The target is holo-[acyl-carrier-protein] synthase from Coprothermobacter.

Target sequence: MVIRGVGIDIVSMSRFEKVYAKHGQRFIAEFFAEEEQSMPLASLAARFAAKEAVKKALNTPSILFKNIVIGSPAREAKIVGQEIQGRVWVSISHEKDNAVAIAIWEAD

Starting nanobody binder, numbered sequentially along the chain: QLQLVESGGGLVQAGGSMRLSCAASGTVAPNLVGWHRQAPGKQRELVAKIFIDSTDYDDSVKGRFTISRDNTKNTVYLQMNSLKVEDTAVYYCAAEDLLRDKRTYWGQGTQVTVSS

Folding the sequences together gives this model.
């Protein structure tokens, strides 16, 4: 097992809420899988950071956010519609208005 | 981090059409993406902007220009039809990161020249 990539990202939860207030469900539907969309906005903001971290770890910016599904609890990501070798681990942390996420891509 | 590269500019006869492309490299968050233009001796002005499927246009280009996006290619397009000599300018792509720090990222620009 070898680390193939690492990604990190940070998201302002209050800015995430402002974008949602302006654009509504279209914003959520663009970036989240249907099974994720019912989560609280704070959880969605943190998972957005995790999805961004995953894209960086895989060095594959073309992967759609809604095709990156963060598990519950947020420990692993799955990529829908693409074959990815190995596993992508995630971890999220919060402080005040920010969520930070790390993603680690591990494969043989 | 985010880099924008415009392409598709050149010389076109009045009444003609041209499509500009703005390709992003790196991760593209939900950005407000716009096309701006700067004619010689004038200030840079917003031409069109897009966020998700919401678009807005300057009055001088409404009905002639169309902004669109392809997220699978991280690319935003500006289709320019019924071009006029006064559309001659350097066209710049810009992306504003709405979620992090509202920083604006600019491309290098592409020249559009409309001949009569």
């Amino acid at each position: 097992m070898v680390i193939r990539g690492v990604g990190i990202d940070i998201v302002s939860m209050s800015r995430f809420e402002k974008v949602y207030a302006k654009h509504g469900q279209r914003f959520i539907a663009e970036f989240f899988a249907e099974e994720e969309q019912s989560m609280p906005l704070a959880s969605l903001a943190a998972r957005f950071a995790a999805k961004e971290a995953v894209k960086k770890a895989l060095n594959t910016p073309s992967i759609l956010f809604k095709n990156i599904v963060i598990g519950s609890p947020a420990r692993e990501a799955k990529i829908v519609g693409q074959e990815i070798q190995g596993r992508v681990w995630v971890s999220i942390s919060h402080e005040k208005d920010n969520a930070v996420a790390i993603a680690i891509w591990e494969a043989d | 981090q985010l880099q924008l590269v415009e392409s598709g500019g050149g010389l076109v006869q009045a009444g003609g059409s041209m499509r500009l492309s703005c390709a992003a490299s790196g991760t593209v968050a939900p950005n407000l993406v716009g096309w701006h233009r700067q004619a010689p001796g004038k200030q840079r002005e917003l031409v069109a902007k897009i966020f998700i499927d919401s678009t807005d246009y300057d009055d001088s280009v409404k009905g002639r220009f169309t902004i669109s996006r392809d997220n699978t290619k991280n690319t935003v397009y500006l289709q320019m039809n019924s071009l006029k000599v006064e559309d001659t300018a350097v066209y710049y792509c810009a992306a504003e990161d709405l979620l992090r720090d509202k920083r604006t990222y600019w491309g290098q620009g592409t020249q559009v020249t409309v001949s009569s």

All structures and binding outcomes here are in silico predictions from a model of the interface, not measurements.

How does Asp101Asn, in the binder's CDR3, compare with the starting design?

Result: Computed binding goes up, and Asn101 is carried forward. The replacement trades a negative charge for a neutral amide of similar size. Both side chains only graze target Arg15, while binder Leu99 picks up a contact with target Phe27. These small differences do not clearly explain the gain.

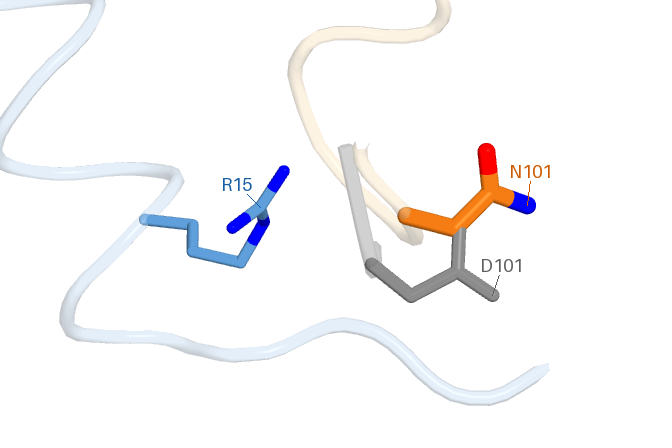
Asp101Asn beside target Arg15, with the old side chain in gray, the new one in orange and the target in blue. The close-ups each come from a single predicted structure, whose polar contacts are dashed; the description keeps to bonds found in a majority of the models.

What happens when the best design so far receives Phe51Thr in CDR2?

Result: The predicted loss is large, and Phe51 stays. Its ring lies against Val19, His23 and Phe27 on the target's helices. With threonine, the model cannot place the binder reliably, so there are no new contacts to compare. A short, polar side chain probably cannot cover this largely nonpolar patch.

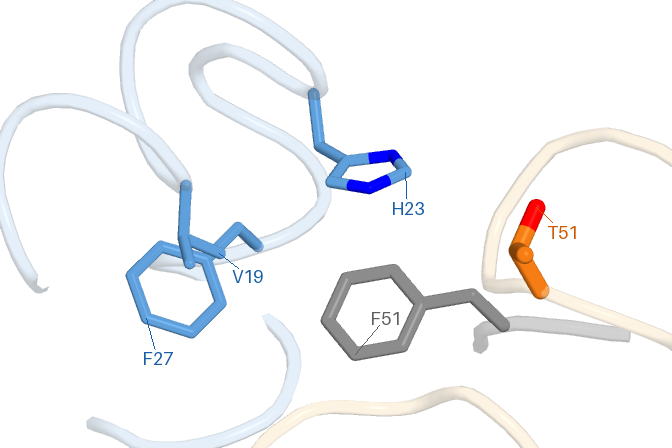
Phe51Thr with target Val19, His23 and Phe27.

What does Ile52Val, also in CDR2, do?

Result: Computed binding is about the same, and Ile52 is kept. Isoleucine rests against target Phe27, Glu30 and Phe31. Valine, one carbon smaller, retains only Glu30, while binder framework residue Asn74 gains a hydrogen bond to the backbone of target Pro61. The lost packing may be dispensable, or the new bond may offset it.

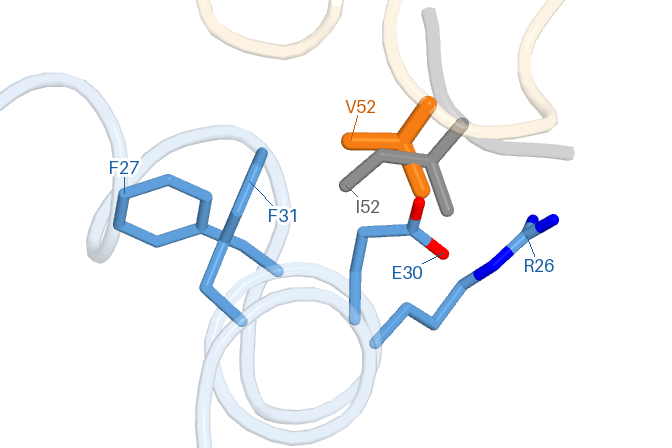
Ile52Val with target Arg26, Phe27, Glu30 and Phe31.

How does the design fare with Asn101Glu in CDR3?

Result: It holds level in silico, so Asn101 remains. Glutamate, like asparagine, only brushes target Arg15. Because a negative charge returns here at no evident cost, charge removal alone is unlikely to explain the earlier advantage of asparagine over aspartate.

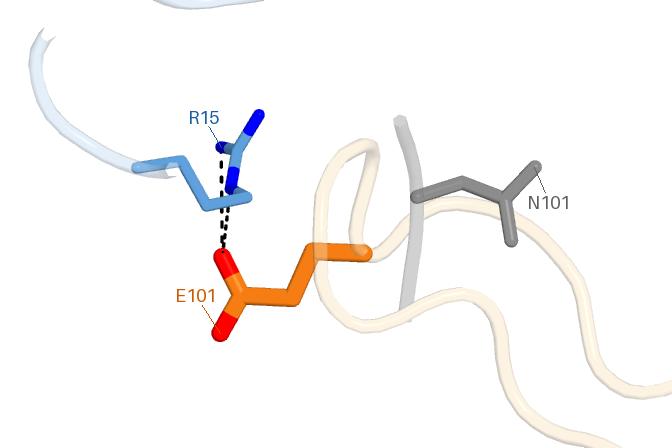
Asn101Glu beside target Arg15.

What is the effect of Leu99Phe in CDR3?

Result: A large predicted gain makes this the best design so far, now carrying Leu99Phe/Asp101Asn. Leucine sits among target Phe16, Val19, Phe27 and Phe48. Phenylalanine keeps these neighbours, and its backbone forms a hydrogen bond with the backbone of Ser12 on a target strand. In CDR1, binder Thr27 and Pro30 both gain contact with target Phe65, and Pro30 leaves target Phe31. The larger ring probably fills this aromatic pocket more fully, and may seat the loop where its backbone can pair with the strand.

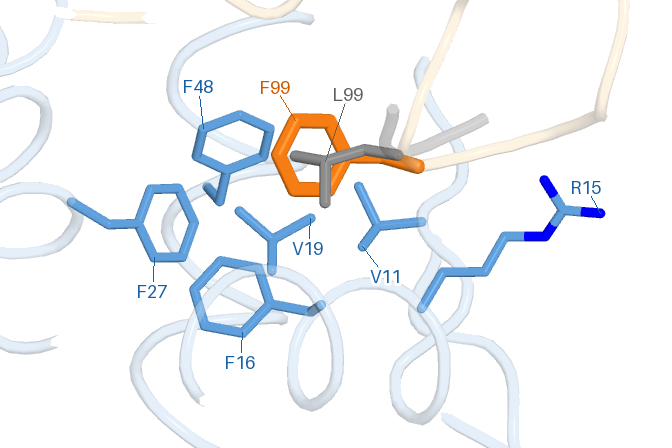
Leu99Phe with target Val11, Arg15, Phe16, Val19, Phe27 and Phe48.

How does Ser54Asp, in CDR2, compare with the best design so far?

Result: There is no appreciable predicted change, and Ser54 stays. Serine hardly reaches target His23, whereas aspartate rests against it. Closer contact at what appears to be the rim of the interface seems to add little.

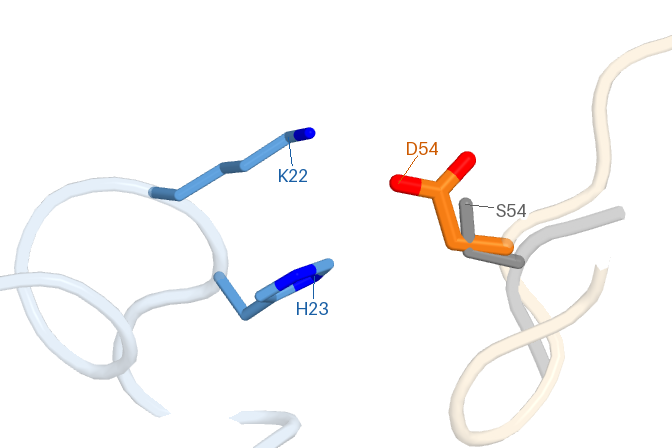
Ser54Asp with target Lys22 and His23.

What follows from Phe51His in CDR2?

Result: The design underperforms in silico, and Phe51 is retained. Histidine still lies against target Val19 and forms a hydrogen bond to target His23, but lacks phenylalanine's contact with target Phe27. Binder Ile52 trades target Glu30 for His23, binder Leu98 loses target Val19, and binder Pro30 regains target Phe31. A smaller, more polar ring seems to be only a partial substitute, even with a hydrogen bond.

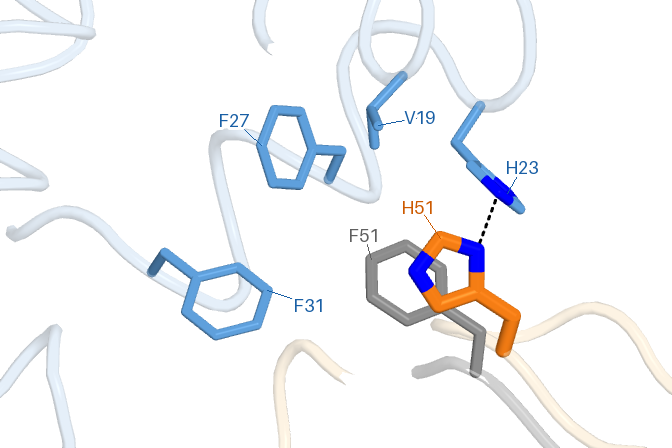
Phe51His with target Val19, His23, Phe27 and Phe31.

Where does Thr27Gln, in CDR1, leave the design?

Result: Computed binding holds steady, and Thr27 is kept. Threonine leans on target Lys55 and Phe65; glutamine keeps the Phe65 contact and makes a hydrogen bond to Lys55. Binder Pro30 also meets target Phe31, and binder Arg100 meets target Val11. The new bond may be worth little because both partners could otherwise bond to water.

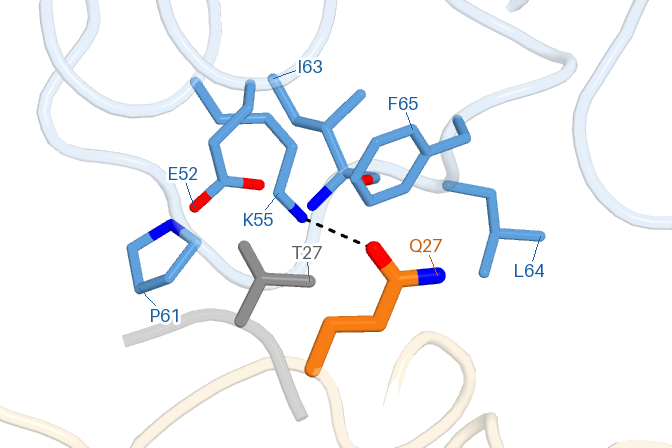
Thr27Gln with target residues including Glu52, Lys55, Pro61 and Phe65.

What does Leu98Tyr do in CDR3?

Result: Computed binding goes down sharply, so Leu98 stays. Both residues touch target Val19, and the tyrosine design adds a backbone hydrogen bond between position 98 and target Arg15. Binder Pro30 gains target Phe31, while binder Arg100 loses target Ile10. The bulky, rigid ring may disturb how CDR3 sits, although the contacts alone do not account for so large a loss.

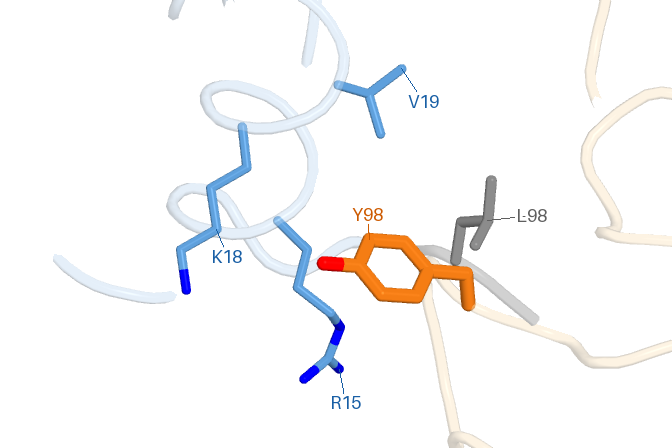
Leu98Tyr with target Arg15, Lys18 and Val19.

How does the design respond to Phe51Gln in CDR2?

Result: It shows a large predicted loss, and Phe51 remains. Glutamine touches target His23 and hydrogen-bonds to it, but gives up the ring's contacts with target Val19 and Phe27. Binder Leu98 also loses target Val19, binder Ile52 shifts from target Glu30 to His23, binder Pro30 shifts from target Phe65 to Phe31, and binder Asn74 bonds to the backbone of target Pro61. As with histidine, a polar link to His23 appears to be a poor exchange for nonpolar packing.

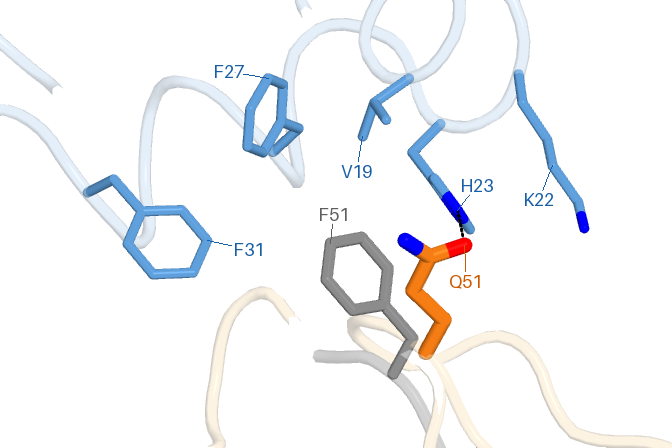
Phe51Gln with target Val19, Lys22, His23, Phe27 and Phe31.

What comes of Arg100Lys in CDR3?

Result: The design is on a par in silico with the best design so far, which keeps Arg100. Lysine preserves arginine's salt bridge with target Asp9 and its contact with target Ile10. It adds a salt bridge with target Glu52 and a backbone hydrogen bond to target Arg15. Either positive side chain seems to suit this acidic spot, and the extra polar links bring no evident advantage.

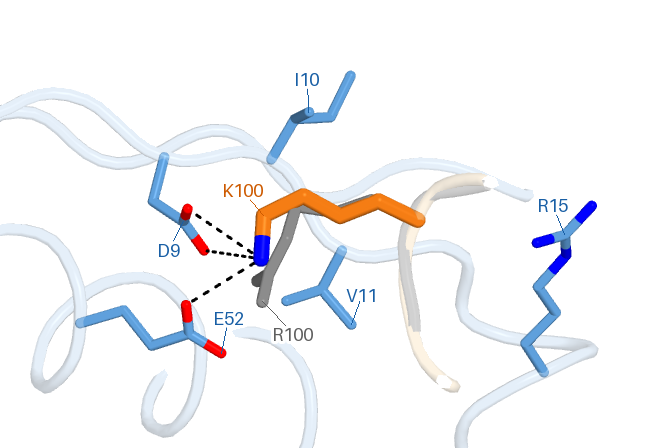
Arg100Lys with target Asp9, Ile10, Val11, Arg15 and Glu52.

How does Leu98Lys, in CDR3, perform?

Result: Computed binding is essentially unchanged, and Leu98 is kept. Where leucine rests on target Val19, lysine only skims Val19 and Arg15. Binder Ile52 gains target His23 and loses target Glu30 and Phe31. Leucine's packing thus looks dispensable, which suggests that tyrosine's problem is its shape, one that a flexible lysine avoids.

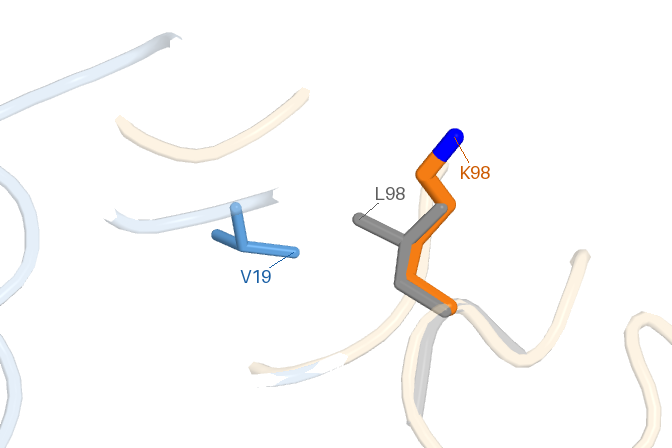
Leu98Lys beside target Val19.

What happens with Arg100His in CDR3?

Result: There is neither a predicted gain nor a loss to speak of, and Arg100 stays. Histidine gives up the salt bridge with target Asp9 but still lies against target Ile10, now hydrogen-bonding to its backbone. A backbone hydrogen bond to target Arg15 also appears. The salt bridge seems replaceable, at least when other polar contacts take over.

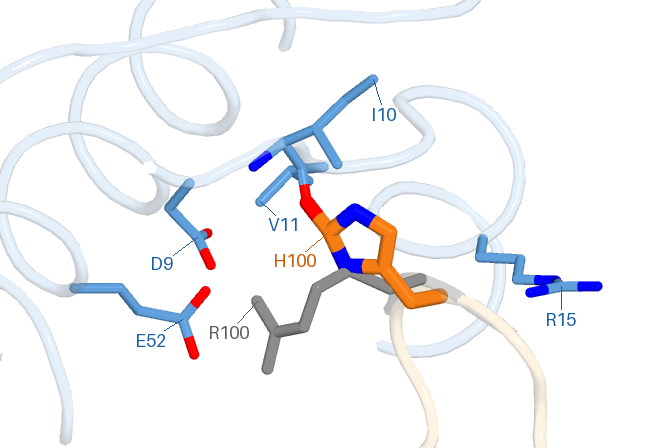
Arg100His with target Asp9, Ile10, Val11, Arg15 and Glu52.

What is the effect of Pro30Leu in CDR1?

Result: The design underperforms in silico by a wide margin, and Pro30 is retained. Proline sits against target Phe48 and Phe65. Leucine keeps both and also reaches target Phe31 and Glu52, so lost contacts do not explain the outcome. Proline's ring restricts the backbone and may hold CDR1 in a suitable shape, or leucine may be too bulky for the space.

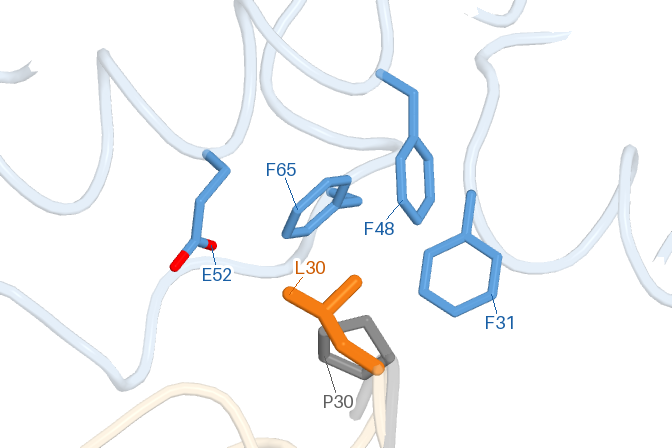
Pro30Leu with target Phe31, Phe48, Glu52 and Phe65.

How does the design fare with Phe99Asn in CDR3?

Result: Computed binding goes down steeply, and Phe99 stays. Phenylalanine nestles among target Phe16, Val19, Phe27 and Phe48, with its backbone bonded to target Ser12. The asparagine design yields no trustworthy arrangement of the complex. A small amide would probably leave the pocket underfilled and place polar atoms among nonpolar neighbours.

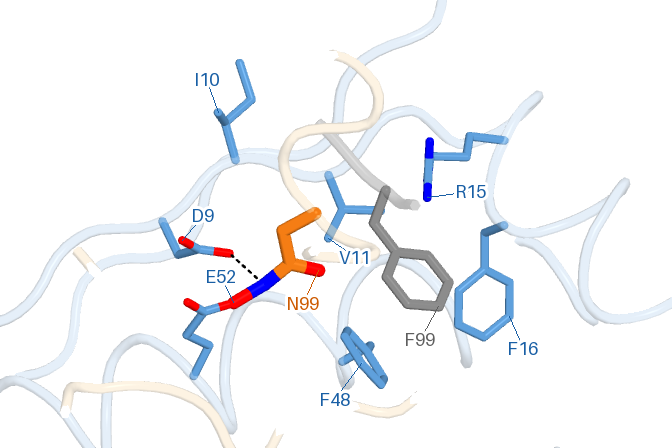
Phe99Asn with target residues including Val11, Arg15, Phe16 and Phe48.

What follows from Lys102Gly in CDR3?

Result: The design strongly outperforms the best design so far in silico, and Gly102 is carried forward with Phe99 and Asn101. Lysine lies against target Arg15, whereas glycine scarcely meets it, and binder Phe51 gains contact with target Phe31. Removing a positive charge next to arginine plausibly relieves repulsion. Glycine may also let the loop settle more easily, and this replacement alone cannot separate the two effects.

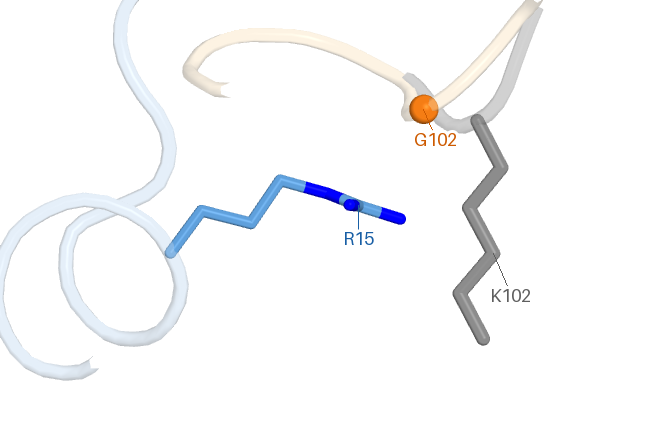
Lys102Gly beside target Arg15.

What does Thr27Phe do in CDR1?

Result: It brings a large predicted loss, so Thr27 remains. Threonine contacts target Lys55 and Phe65. The new ring keeps Lys55 but leaves Phe65, spreading over target Lys56, Asn59, Thr60 and Pro61. Binder Ala29 and Phe51 both lose target Phe31 as binder Pro30 gains it, and backbone hydrogen bonds appear from binder Ala29 to target Glu52 and from binder Arg100 to target Arg15. Since glutamine is tolerated here, it may be the ring's rigid bulk that shifts the binder into a less favorable position.

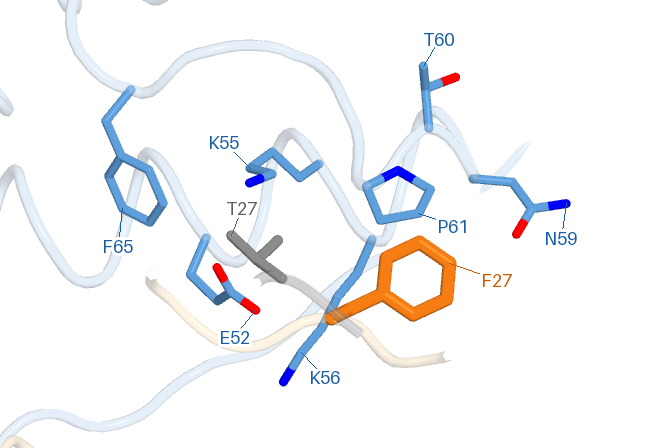
Thr27Phe with target Glu52, Lys55, Lys56, Asn59, Thr60, Pro61 and Phe65.

How does Phe51Met, in CDR2, compare with the best design so far?

Result: It underperforms badly in silico, and Phe51 is kept. The ring now rests on target Val19, His23 and Phe31, while the methionine design has no dependable modelled placement. Methionine is nonpolar and fairly large, so hydrophobicity alone seems insufficient. The milder loss with histidine than with threonine, glutamine or methionine suggests that a flat ring matters.

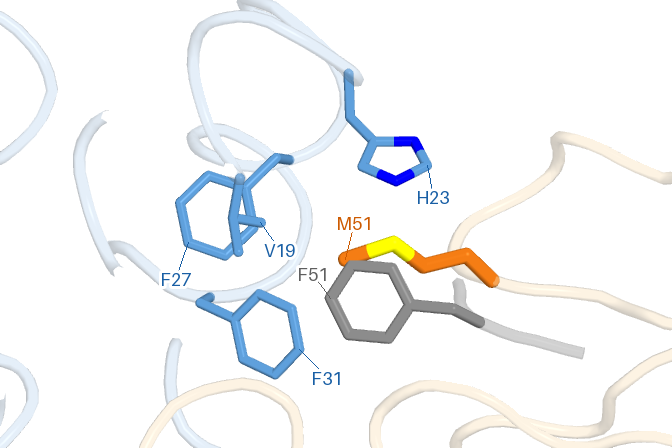
Phe51Met with target Val19, His23, Phe27 and Phe31.

What comes of Phe99Glu in CDR3?

Result: The predicted loss is large, and Phe99 is retained. The model finds no convincing way to seat this design, so its contacts are unknown. In phenylalanine's place among target Phe16, Val19, Phe27 and Phe48, glutamate would probably pay heavily for burying its charge while also forfeiting the aromatic packing.

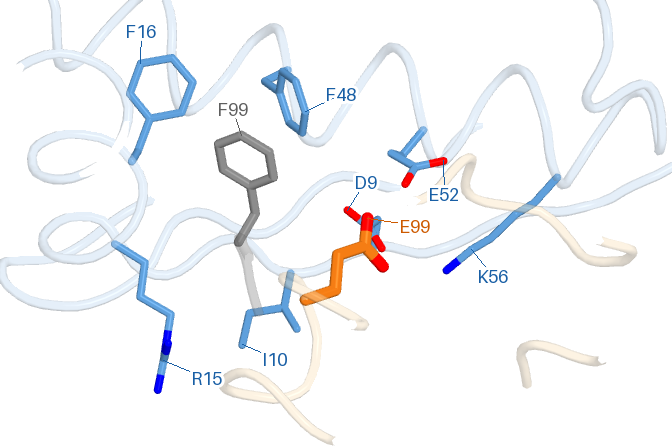
Phe99Glu laid onto the earlier design's pose, with target residues including Asp9, Arg15, Phe16, Phe48 and Glu52.

The best design overall is Leu99Phe/Asp101Asn/Lys102Gly. It far outperforms the start in silico, and its interface is predicted with confidence.

Final sequence: QLQLVESGGGLVQAGGSMRLSCAASGTVAPNLVGWHRQAPGKQRELVAKIFIDSTDYDDSVKGRFTISRDNTKNTVYLQMNSLKVEDTAVYYCAAEDLFRNGRTYWGQGTQVTVSS

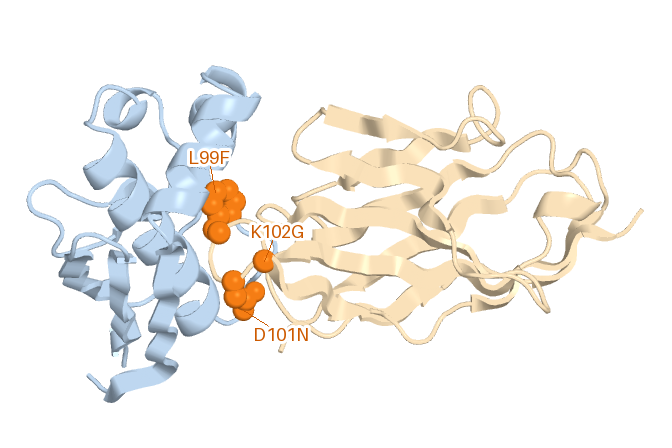
The whole final complex, with the target in pale blue, the binder in pale orange and the side chains that differ from the start as orange spheres.

The predictions favor a binder that sets aromatic rings against this target's nonpolar helical surface. Phenylalanine is the best residue tried at binder position 99, among target Phe16, Val19, Phe27 and Phe48, and at binder position 51, against target Val19, His23 and Phe31. In CDR1, they favor Pro30 beside target Phe48 and Phe65, with threonine or glutamine at position 27. Near target Arg15, they prefer glycine to lysine at binder position 102, and asparagine or glutamate to aspartate at 101.

Polar contacts surround this core. Binder Arg100 pairs with target Asp9, though lysine or histidine serves about as well. Binder Asp53 pairs with target Arg26, and binder Arg69 and Asn71 engage target Glu30, but no replacement tests their importance. The binder also tolerates valine at 52, aspartate at 54 and lysine at 98.

The predictions disfavor polar or charged side chains at binder position 99, giving up the phenyl ring at 51, leucine at 30, and bulky aromatic rings at 27 or 98. Extra contacts or hydrogen bonds are not enough by themselves to raise computed binding, least of all when they come at the expense of the aromatic core.